# Exploring a minibinder's interface with immunity protein imm6

The target is immunity protein imm6 from Thermoactinomycetaceae: MKWIEWVNNVSSDAKAAYALALVEKYMIEIEKYDWFMMVREAIDMCWKWVEEKQYSGDDLYETVDNEEEDGLIYIEGLSFVGDDAYGPQAELIWSCAVDAVLYTARQAYEMRGEAFPQPVGINDDEFMDEEFNQKIKKVNGYKEEWSERLKEYLLENHPTGSDKKIKRDELLKLIS

The starting design is a 70-residue minibinder: MFMFLDEEDDKELKEMIRKYAEEIGLTEEEAKEVGKAYFRLVRAGFGADEIFRELRELLEEIKEEKRRRR

Predicted structure:
């Protein structure tokens, strides 16, 4: 099933959860960096939106960029003046995590019919196929079966219009 | 449609930024500004030549502003 066909047939929650679940497979690889906790916290907030709708689109976006200039998008800039060089694999994981957070924020904004920041607007369904889906496959250890299991489960259990709650632990068990 | 920058171009771009950072002594706030510009340009799908030009212009502006404050 093509990506565009899949996204048109699953809930907004399922779209976010798919990306978040794949990023979770790689969080262990970035645990050693000083900036890990920023990523961990943003992803956790996204799961709380998926499961319980705890956060607004603005709350999720603020994990990426905010007036205090203390979000995910600043990680790479700070690497230019610090000692924390990181290799292309860690950068790839970081970039996929940012995409997943912005995609989740997009779903949150759209669910309420709210206008959204330009970076969220860029993170539409087509962007996720052209960027996230291509980048995640390049992370070392990627297994296509993870994507297949997630898509199949989410299509069967969380189709468009479903209000059934997605459980983080159930999804992560599918790809353990 | 678009992937990230070619791996070689991205490496050269970051080397340029780091060279400026050392030569003019970027503060953390200036580095954040540069990083934000980098993020937005790359995600918007601009070509490598455009991204290089825009970031070099930003770095030169920062350099000139720092010179005037002395």
């Amino acid at each position: 099933m093509k990506w565009i066909e899949w996204v048109n047939n699953v809930s907004s929650d399922a779209k976010a959860a798919y990306a978040l679940a794949l990023v979770e497979k790689y969080m262990i690889e970035i645990e050693k960096y000083d900036w890990f906790m920023m990523v961990r916290e943003a992803i956790d907030m996204c799961w709380k939106w998926v499961e319980e709708k705890q956060y607004s689109g603005d709350d999720l976006y603020e994990t990426v960029d905010n007036e205090e200039e203390d979000g995910l998008i600043y990680i790479e800039g700070l690497s230019f003046v610090g000692d924390d060089a990181y290799g292309p694999q860690a950068e790839l994981i970081w970039s996929c995590a940012v995409d997943a957070v912005l995609y989740t924020a997009r779903q949150a904004y759209e669910m309420r019919g709210e206008a959204f920041p330009q970076p969220v607007g860029i993170n539409d369904d087509e962007f996720m196929d052209e960027e996230f889906n291509q980048k995640i496959k390049k992370v070392n250890g990627y297994k296509e079966e993870w994507s297949e299991r997630l898509k199949e489960y989410l299509l069967e259990n969380h189709p468009t219009g479903s209000d059934k709650k997605i459980k983080r632990d159930e999804l992560l068990k599918l790809i353990s | 449609m678009f992937m990230f920058l070619d791996e070689e171009d991205d490496k050269e771009l970051k080397e340029m930024i780091r060279k400026y950072a050392e030569e003019i002594g970027l503060t953390e706030e200036e580095a954040k500004e540069v990083g934000k510009a980098y993020f937005r340009l790359v995600r918007a799908g601009f070509g490598a030549d455009e991204i290089f030009r825009e970031l070099r212009e930003l770095l030169e502006e920062i350099k000139e502003e720092k010179r005037r404050r002395r």

The site is mostly helical. The target's Ile73, Tyr74, Leu78, Phe80 and Val81 offer nonpolar surface, with the acidic Asp65, Glu69, Glu76, Glu91 and Asp99 around them and a stretch running from Gln118 to Asn123 nearby. The binder meets this surface mainly with its first and second helices. All structures here are computed, and every effect on binding is estimated from them rather than measured.

## L26M+K32V

What happens when the binder's loop residue Leu26 becomes methionine and Lys32, in the second helix, becomes valine?

Predicted affinity decreases, so the starting design stays. Met26 rests on the target's Val81 as leucine did. Val32 still touches the target's Tyr74 but gives up lysine's contact with Leu78 and its hydrogen bond to the Glu69 backbone. The binder's Lys36 also loses its salt bridge to Asp65. These losses may explain the result, though this mutant cannot separate the two changes.

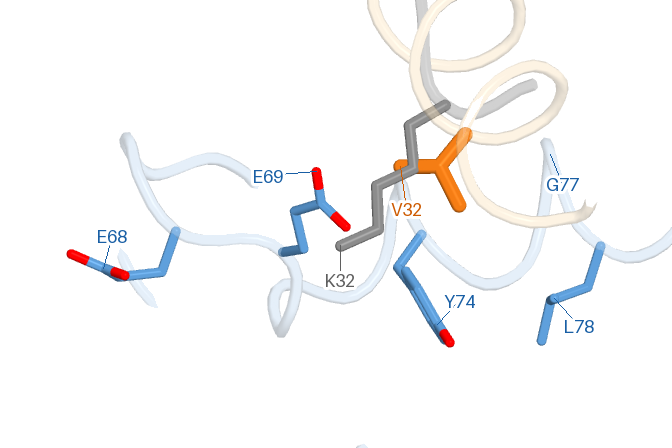
K32V near the target's Glu69, Tyr74 and Leu78, with the old side chain gray, the new one orange and target residues blue. Each close-up shows one of several predicted models, with close polar atoms joined by dashes; a bond that most other predictions lack is treated as absent in the text.

## A31L

How does leucine fare in place of Ala31 in the binder's second helix?

It lowers predicted affinity and is dropped. Leu31 meets the target's Val81 just as alanine did, so the extra bulk finds no new partner. Elsewhere, the binder's Tyr38 gains contact with the target's Phe80 while Arg18 loses it. Space here may be too tight for leucine.

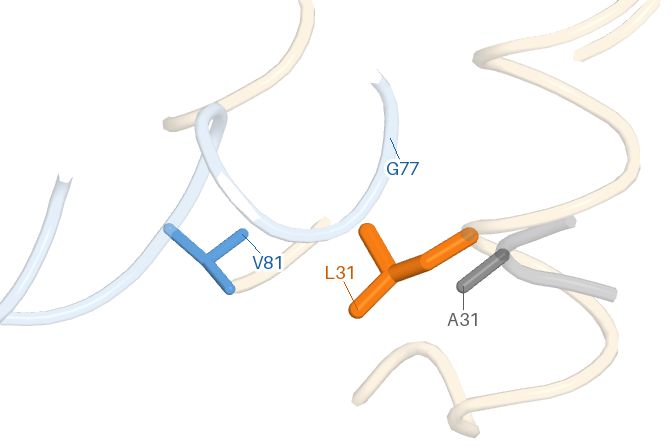
A31L beside the target's Gly77 and Val81.

## K32V+G35A

What if valine at binder position 32 is paired with alanine for Gly35, one helical turn along?

Predicted affinity increases, and this mutant becomes the best design so far. Gly35 only grazed the target, whereas alanine's methyl group lies against its Glu76 and Phe80. Val32 again keeps only Tyr74. The binder's Ala31 now reaches Gly77, Phe39 reaches Val64, and Lys36 trades its Asp65 salt bridge for a hydrogen bond to the Asn66 backbone. Alanine plausibly fills a small gap and steadies the helix, but it is not tested alone, so the credit belongs to the pair. Both changes are carried forward.

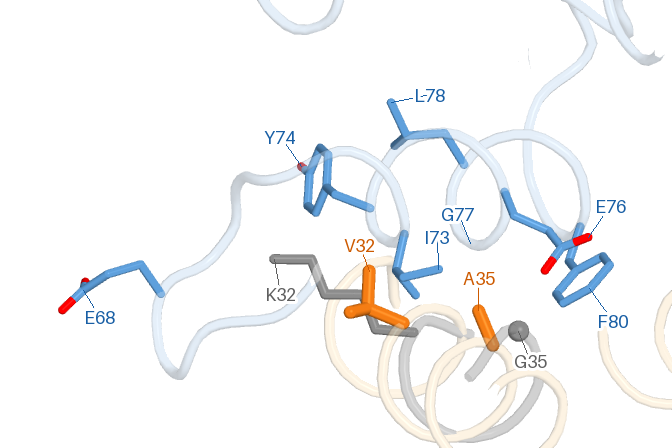
K32V+G35A with the target's Tyr74, Glu76, Leu78 and Phe80.

## L26M

What does methionine at binder position 26 do as the only change to this design?

Predicted affinity holds steady, and Leu26 is retained. Methionine settles against the target's Val81, which leucine now only brushes, but exchanging one greasy side chain for another brings no clear benefit. This hints that K32V caused the earlier decrease, although the surrounding sequence differs.

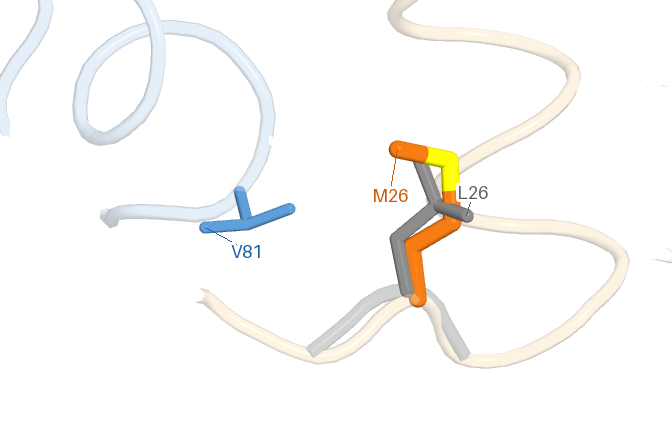
L26M next to the target's Val81.

## R43E

What follows from swapping Arg43, in the binder's second helix, for glutamate?

Predicted affinity decreases sharply, and the mutant is set aside. Arginine forms a salt bridge with the target's Asp99, hydrogen bonds with Asn123 and the backbone at Gln118 and Pro119, and lies against Leu102, Pro119, Ile122 and Phe127. Glutamate keeps none of this and sits near the like charge of Asp65, while the binder shifts its pose. Both the lost network and the repulsion probably contribute.

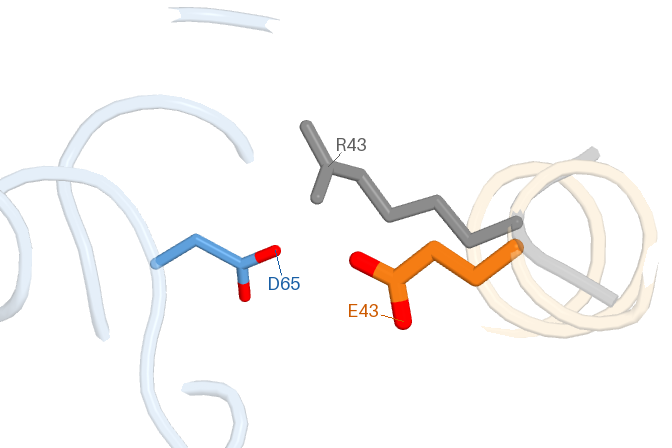
R43E near the target's Asp65, with the old binder laid onto the new pose.

## F39L+A44G

How does the second helix respond to leucine for Phe39 together with glycine for Ala44?

The pair reduces predicted affinity and is not kept. Phenylalanine spans the target's Val64, Asp65, Ile73, Leu102 and Pro119, while the smaller leucine no longer reaches Val64 or Leu102. Position 44 hardly meets the target in either form. The binder's Arg43 also loses its hydrogen bonds to Gln118 and Pro119.

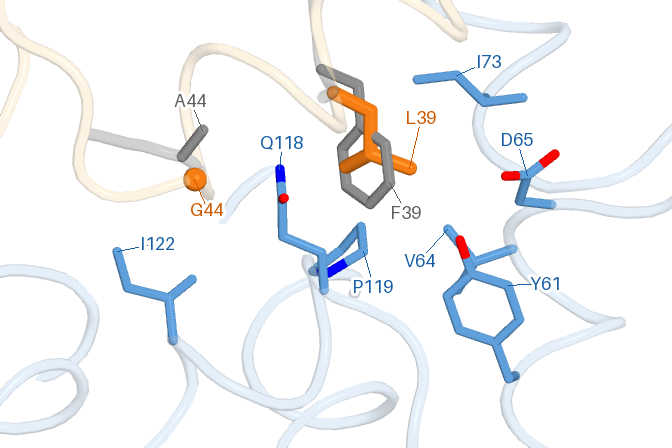
F39L+A44G among the target's Val64, Asp65, Ile73, Gln118 and Pro119.

## A44G

And what about glycine at binder position 44 by itself?

Predicted affinity is essentially unchanged, so Ala44 stays. Both residues merely skim the target's Gln118, and the loss of Arg43's backbone hydrogen bond to that residue carries no evident cost. This points to F39L as the main problem in the previous mutant, presumably because leucine underfills the space that the ring occupies.

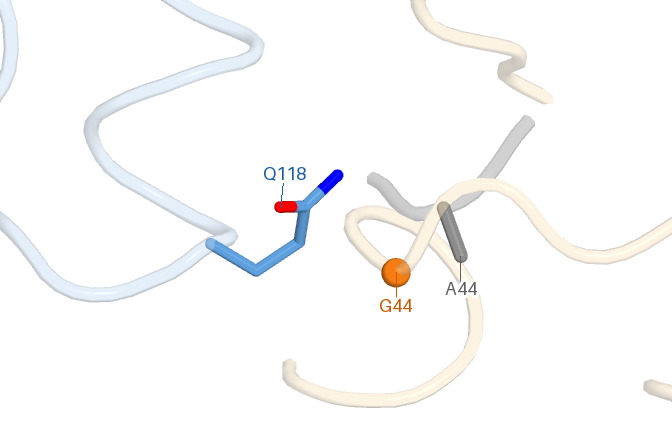
A44G beside the target's Gln118.

## R43P

What is the effect of proline in place of the binder's Arg43?

A large decrease in predicted affinity rules it out. Proline touches the target's Gln118, Pro119 and Ile122, but the Asp99 salt bridge and the hydrogen bonds disappear. It may also distort the helix. Since this replacement is uncharged, losing arginine's network looks costly even without glutamate's repulsion.

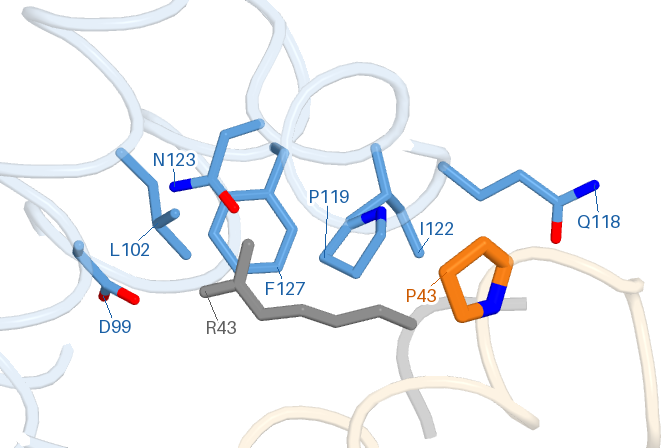
R43P with the target's Asp99, Gln118, Pro119, Ile122 and Asn123.

## F4I+F39Y

What comes of isoleucine for Phe4, in the binder's opening loop, plus tyrosine for Phe39?

Predicted affinity falls steeply, and neither change is adopted. Phe4 lies along the target's Glu130 and Glu131, whereas Ile4 contacts Phe127 instead. Tyr39 preserves phenylalanine's contacts except the one with Asp65. Its hydroxyl might be awkward in this largely nonpolar spot, but the contacts do not explain so large a drop or show which change causes it.

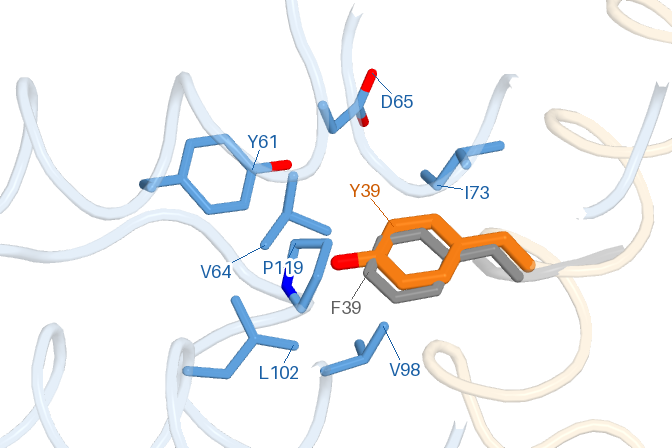
F39Y amid the target's Val64, Asp65, Ile73, Leu102 and Pro119.

## E7D

Does it matter whether the binder's first helix has glutamate or aspartate at position 7?

Predicted affinity stays about level, and Glu7 remains. The shorter aspartate still makes the salt bridge with the target's Lys138, so either acid seems to have enough reach.

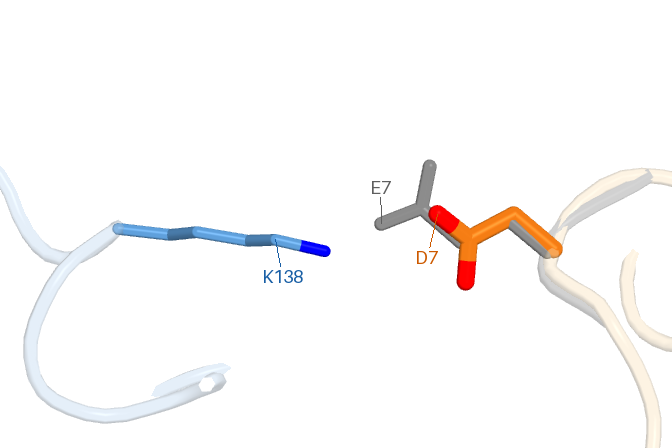
E7D facing the target's Lys138.

## V32T

How does threonine compare with valine at binder position 32?

There is little difference in predicted affinity, so Val32 is kept. Threonine has nearly the same branched shape and sits against the target's Tyr74 in the same way. The spot appears to tolerate a hydroxyl without rewarding it.

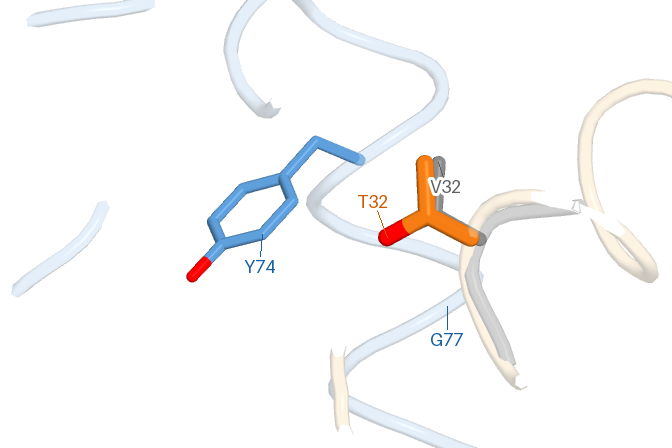
V32T by the target's Tyr74 and Gly77.

## R18W+R43H

What if the binder's Arg18, in the first helix, becomes tryptophan and Arg43 becomes histidine?

Predicted affinity decreases greatly, and both arginines stay. Trp18 maintains contact with the target's Phe80 but loses the hydrogen bond to the Ser79 backbone. His43, shorter and mostly uncharged, touches only Gln118 and Pro119, with no salt bridge or hydrogen bonds. The result fits the other replacements of Arg43, although tryptophan may share the blame.

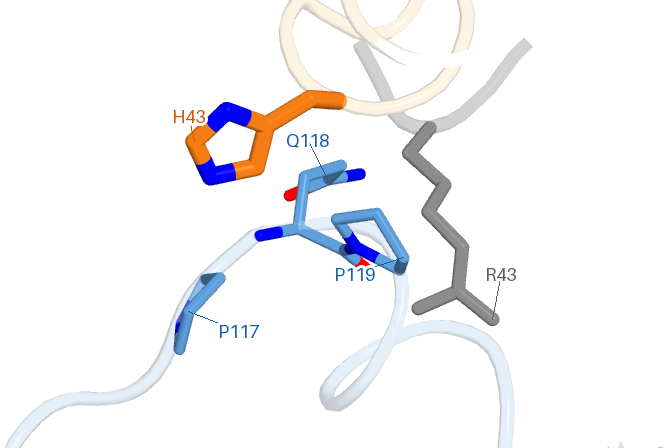
R43H near the target's Gln118 and Pro119, with the old binder laid onto the new pose.

## V32E+F39H

What do glutamate for Val32 and histidine for Phe39 do to the binder?

They bring a large decrease in predicted affinity and are discarded. The mutant cannot be placed reliably on the target, so its contacts are unknown. Val32's contact with the target's Tyr74 and Phe39's nonpolar surroundings suggest a poor setting for polar groups, especially an acid near an already acidic surface. Either change could be responsible.

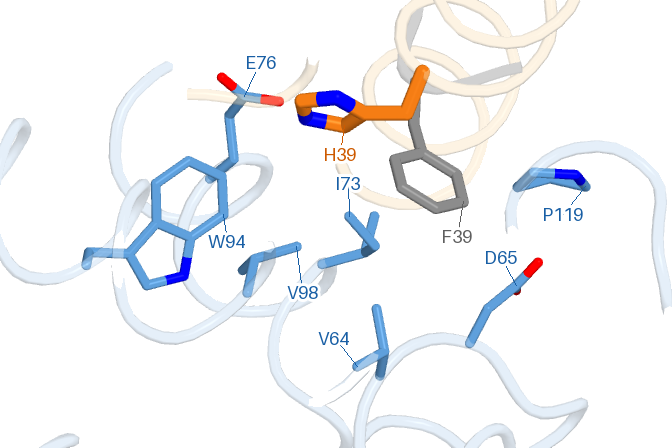
F39H near the target's Val64, Ile73 and Pro119, with the mutant laid onto the earlier design's pose.

## A31V+R40K

How do valine for Ala31 and lysine for Arg40 work together in the binder's second helix?

Predicted affinity drops a long way, so the best design so far stands. Val31 meets the target's Gly77 and Val81, as alanine did. Lys40 gains a salt bridge to Glu69, whereas arginine made only glancing contacts. However, the pose shifts, parting the binder's Lys14 from Glu76 and Arg18 from Phe80. Crowding at position 31 would agree with A31L, but the effects cannot be separated.

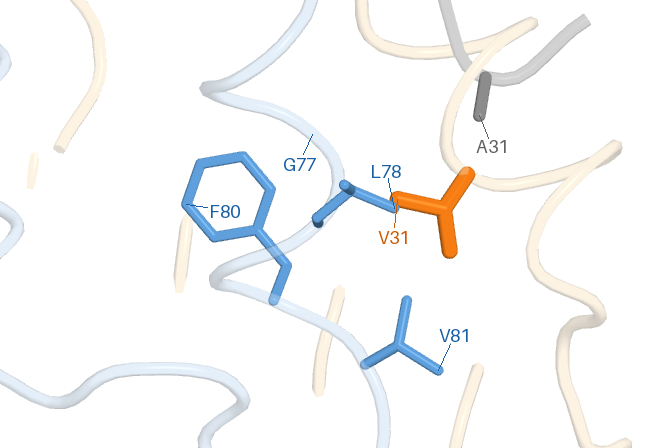
A31V with the target's Gly77, Phe80 and Val81.

## R18Q

What does glutamine do in place of the binder's Arg18?

Predicted affinity decreases, and arginine is retained. Arg18 lies against the target's Phe80 and donates a hydrogen bond to the Ser79 backbone. The shorter, neutral glutamine scarcely reaches either residue, which suggests that arginine's length and hydrogen-bonding tip are useful here.

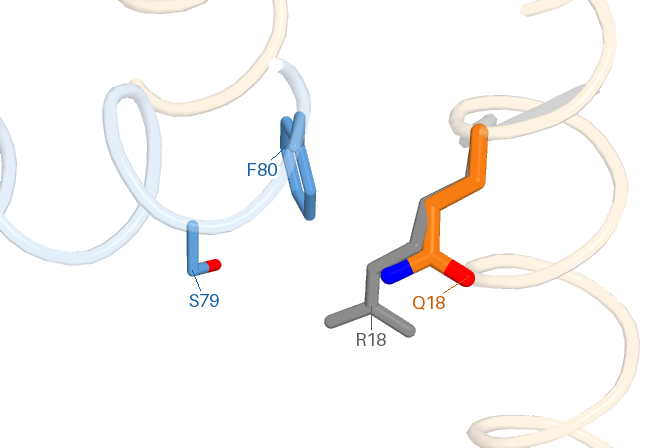
R18Q beside the target's Ser79 and Phe80.

## E28K+A35M

What happens with lysine for Glu28 and methionine for Ala35, both in the binder's second helix?

The decrease in predicted affinity is large, and the pair is left behind. Lys28 keeps contact with the target's Leu78 and adds Asp84, but loses glutamate's hydrogen bond to Tyr74. Met35 touches Glu76 and Gly77 where alanine touched Glu76 and Phe80. The binder shifts, pulling Ala31 from Val81 and Val32 from Tyr74. Methionine may be wedging the helices apart, though the charge reversal could also matter.

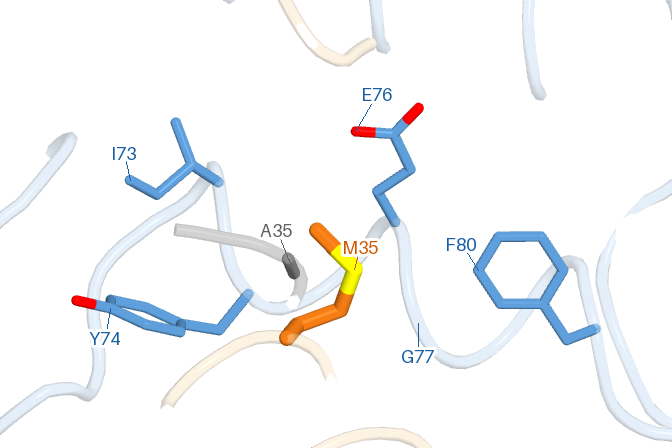
A35M near the target's Glu76, Gly77 and Phe80.

## Y38K

How does lysine perform in place of Tyr38 in the binder's second helix?

Predicted affinity increases, and the change is kept. Tyrosine only skirted the target's Glu76, while lysine lies along it and forms a salt bridge. The binder's Lys14 gives up its own bridge to Glu76 but still pairs with Glu91. The gain probably comes from giving Glu76 a better placed positive partner.

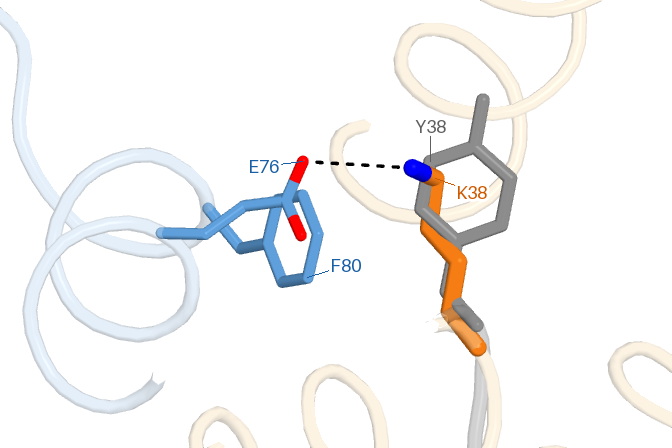
Y38K with the target's Glu76 and Phe80.

## K32V+G35A+Y38K

The best design overall carries these three changes: MFMFLDEEDDKELKEMIRKYAEEIGLTEEEAVEVAKAKFRLVRAGFGADEIFRELRELLEEIKEEKRRRR

Its predicted affinity is far higher than that of the starting design, and its interface is modelled with confidence.

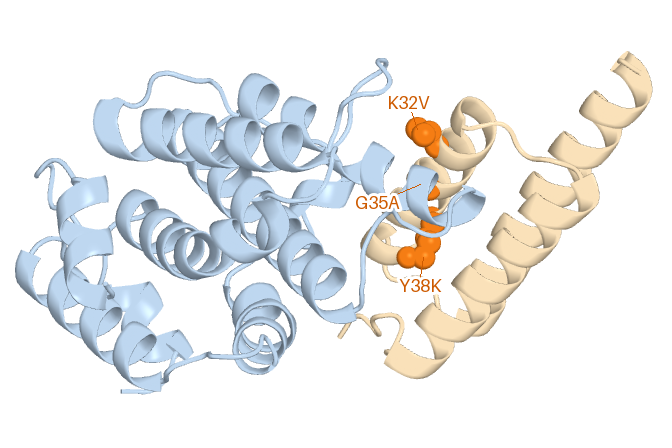
The final complex, with the target pale blue, the binder pale orange and the side chains that differ from the start as orange spheres.

## What does this target want from a binder?

The predictions favor long, positively charged side chains at particular points. The clearest is the binder's Arg43, which links the target's Asp99 to the stretch from Gln118 to Asn123. Lys38 pairs with Glu76, and Arg18 reaches Ser79 and Phe80. Added salt bridges do not guarantee a gain, as the mutant containing R40K shows.

They also favor phenylalanine at binder position 39, against the target's Val64, Ile73, Leu102 and Pro119, and alanine at 31 and 35, where the second helix runs close to the target's Glu76 to Val81 segment. Position 32 accepts valine or threonine against Tyr74, and the conservative changes at 7, 26 and 44 make little difference.

The predictions argue against replacing Arg43, shortening Arg18, enlarging Ala31 or shrinking Phe39. More tentatively, because the evidence comes from paired changes, they discourage bulk at 35, an acid at 32 and polar rings at 39.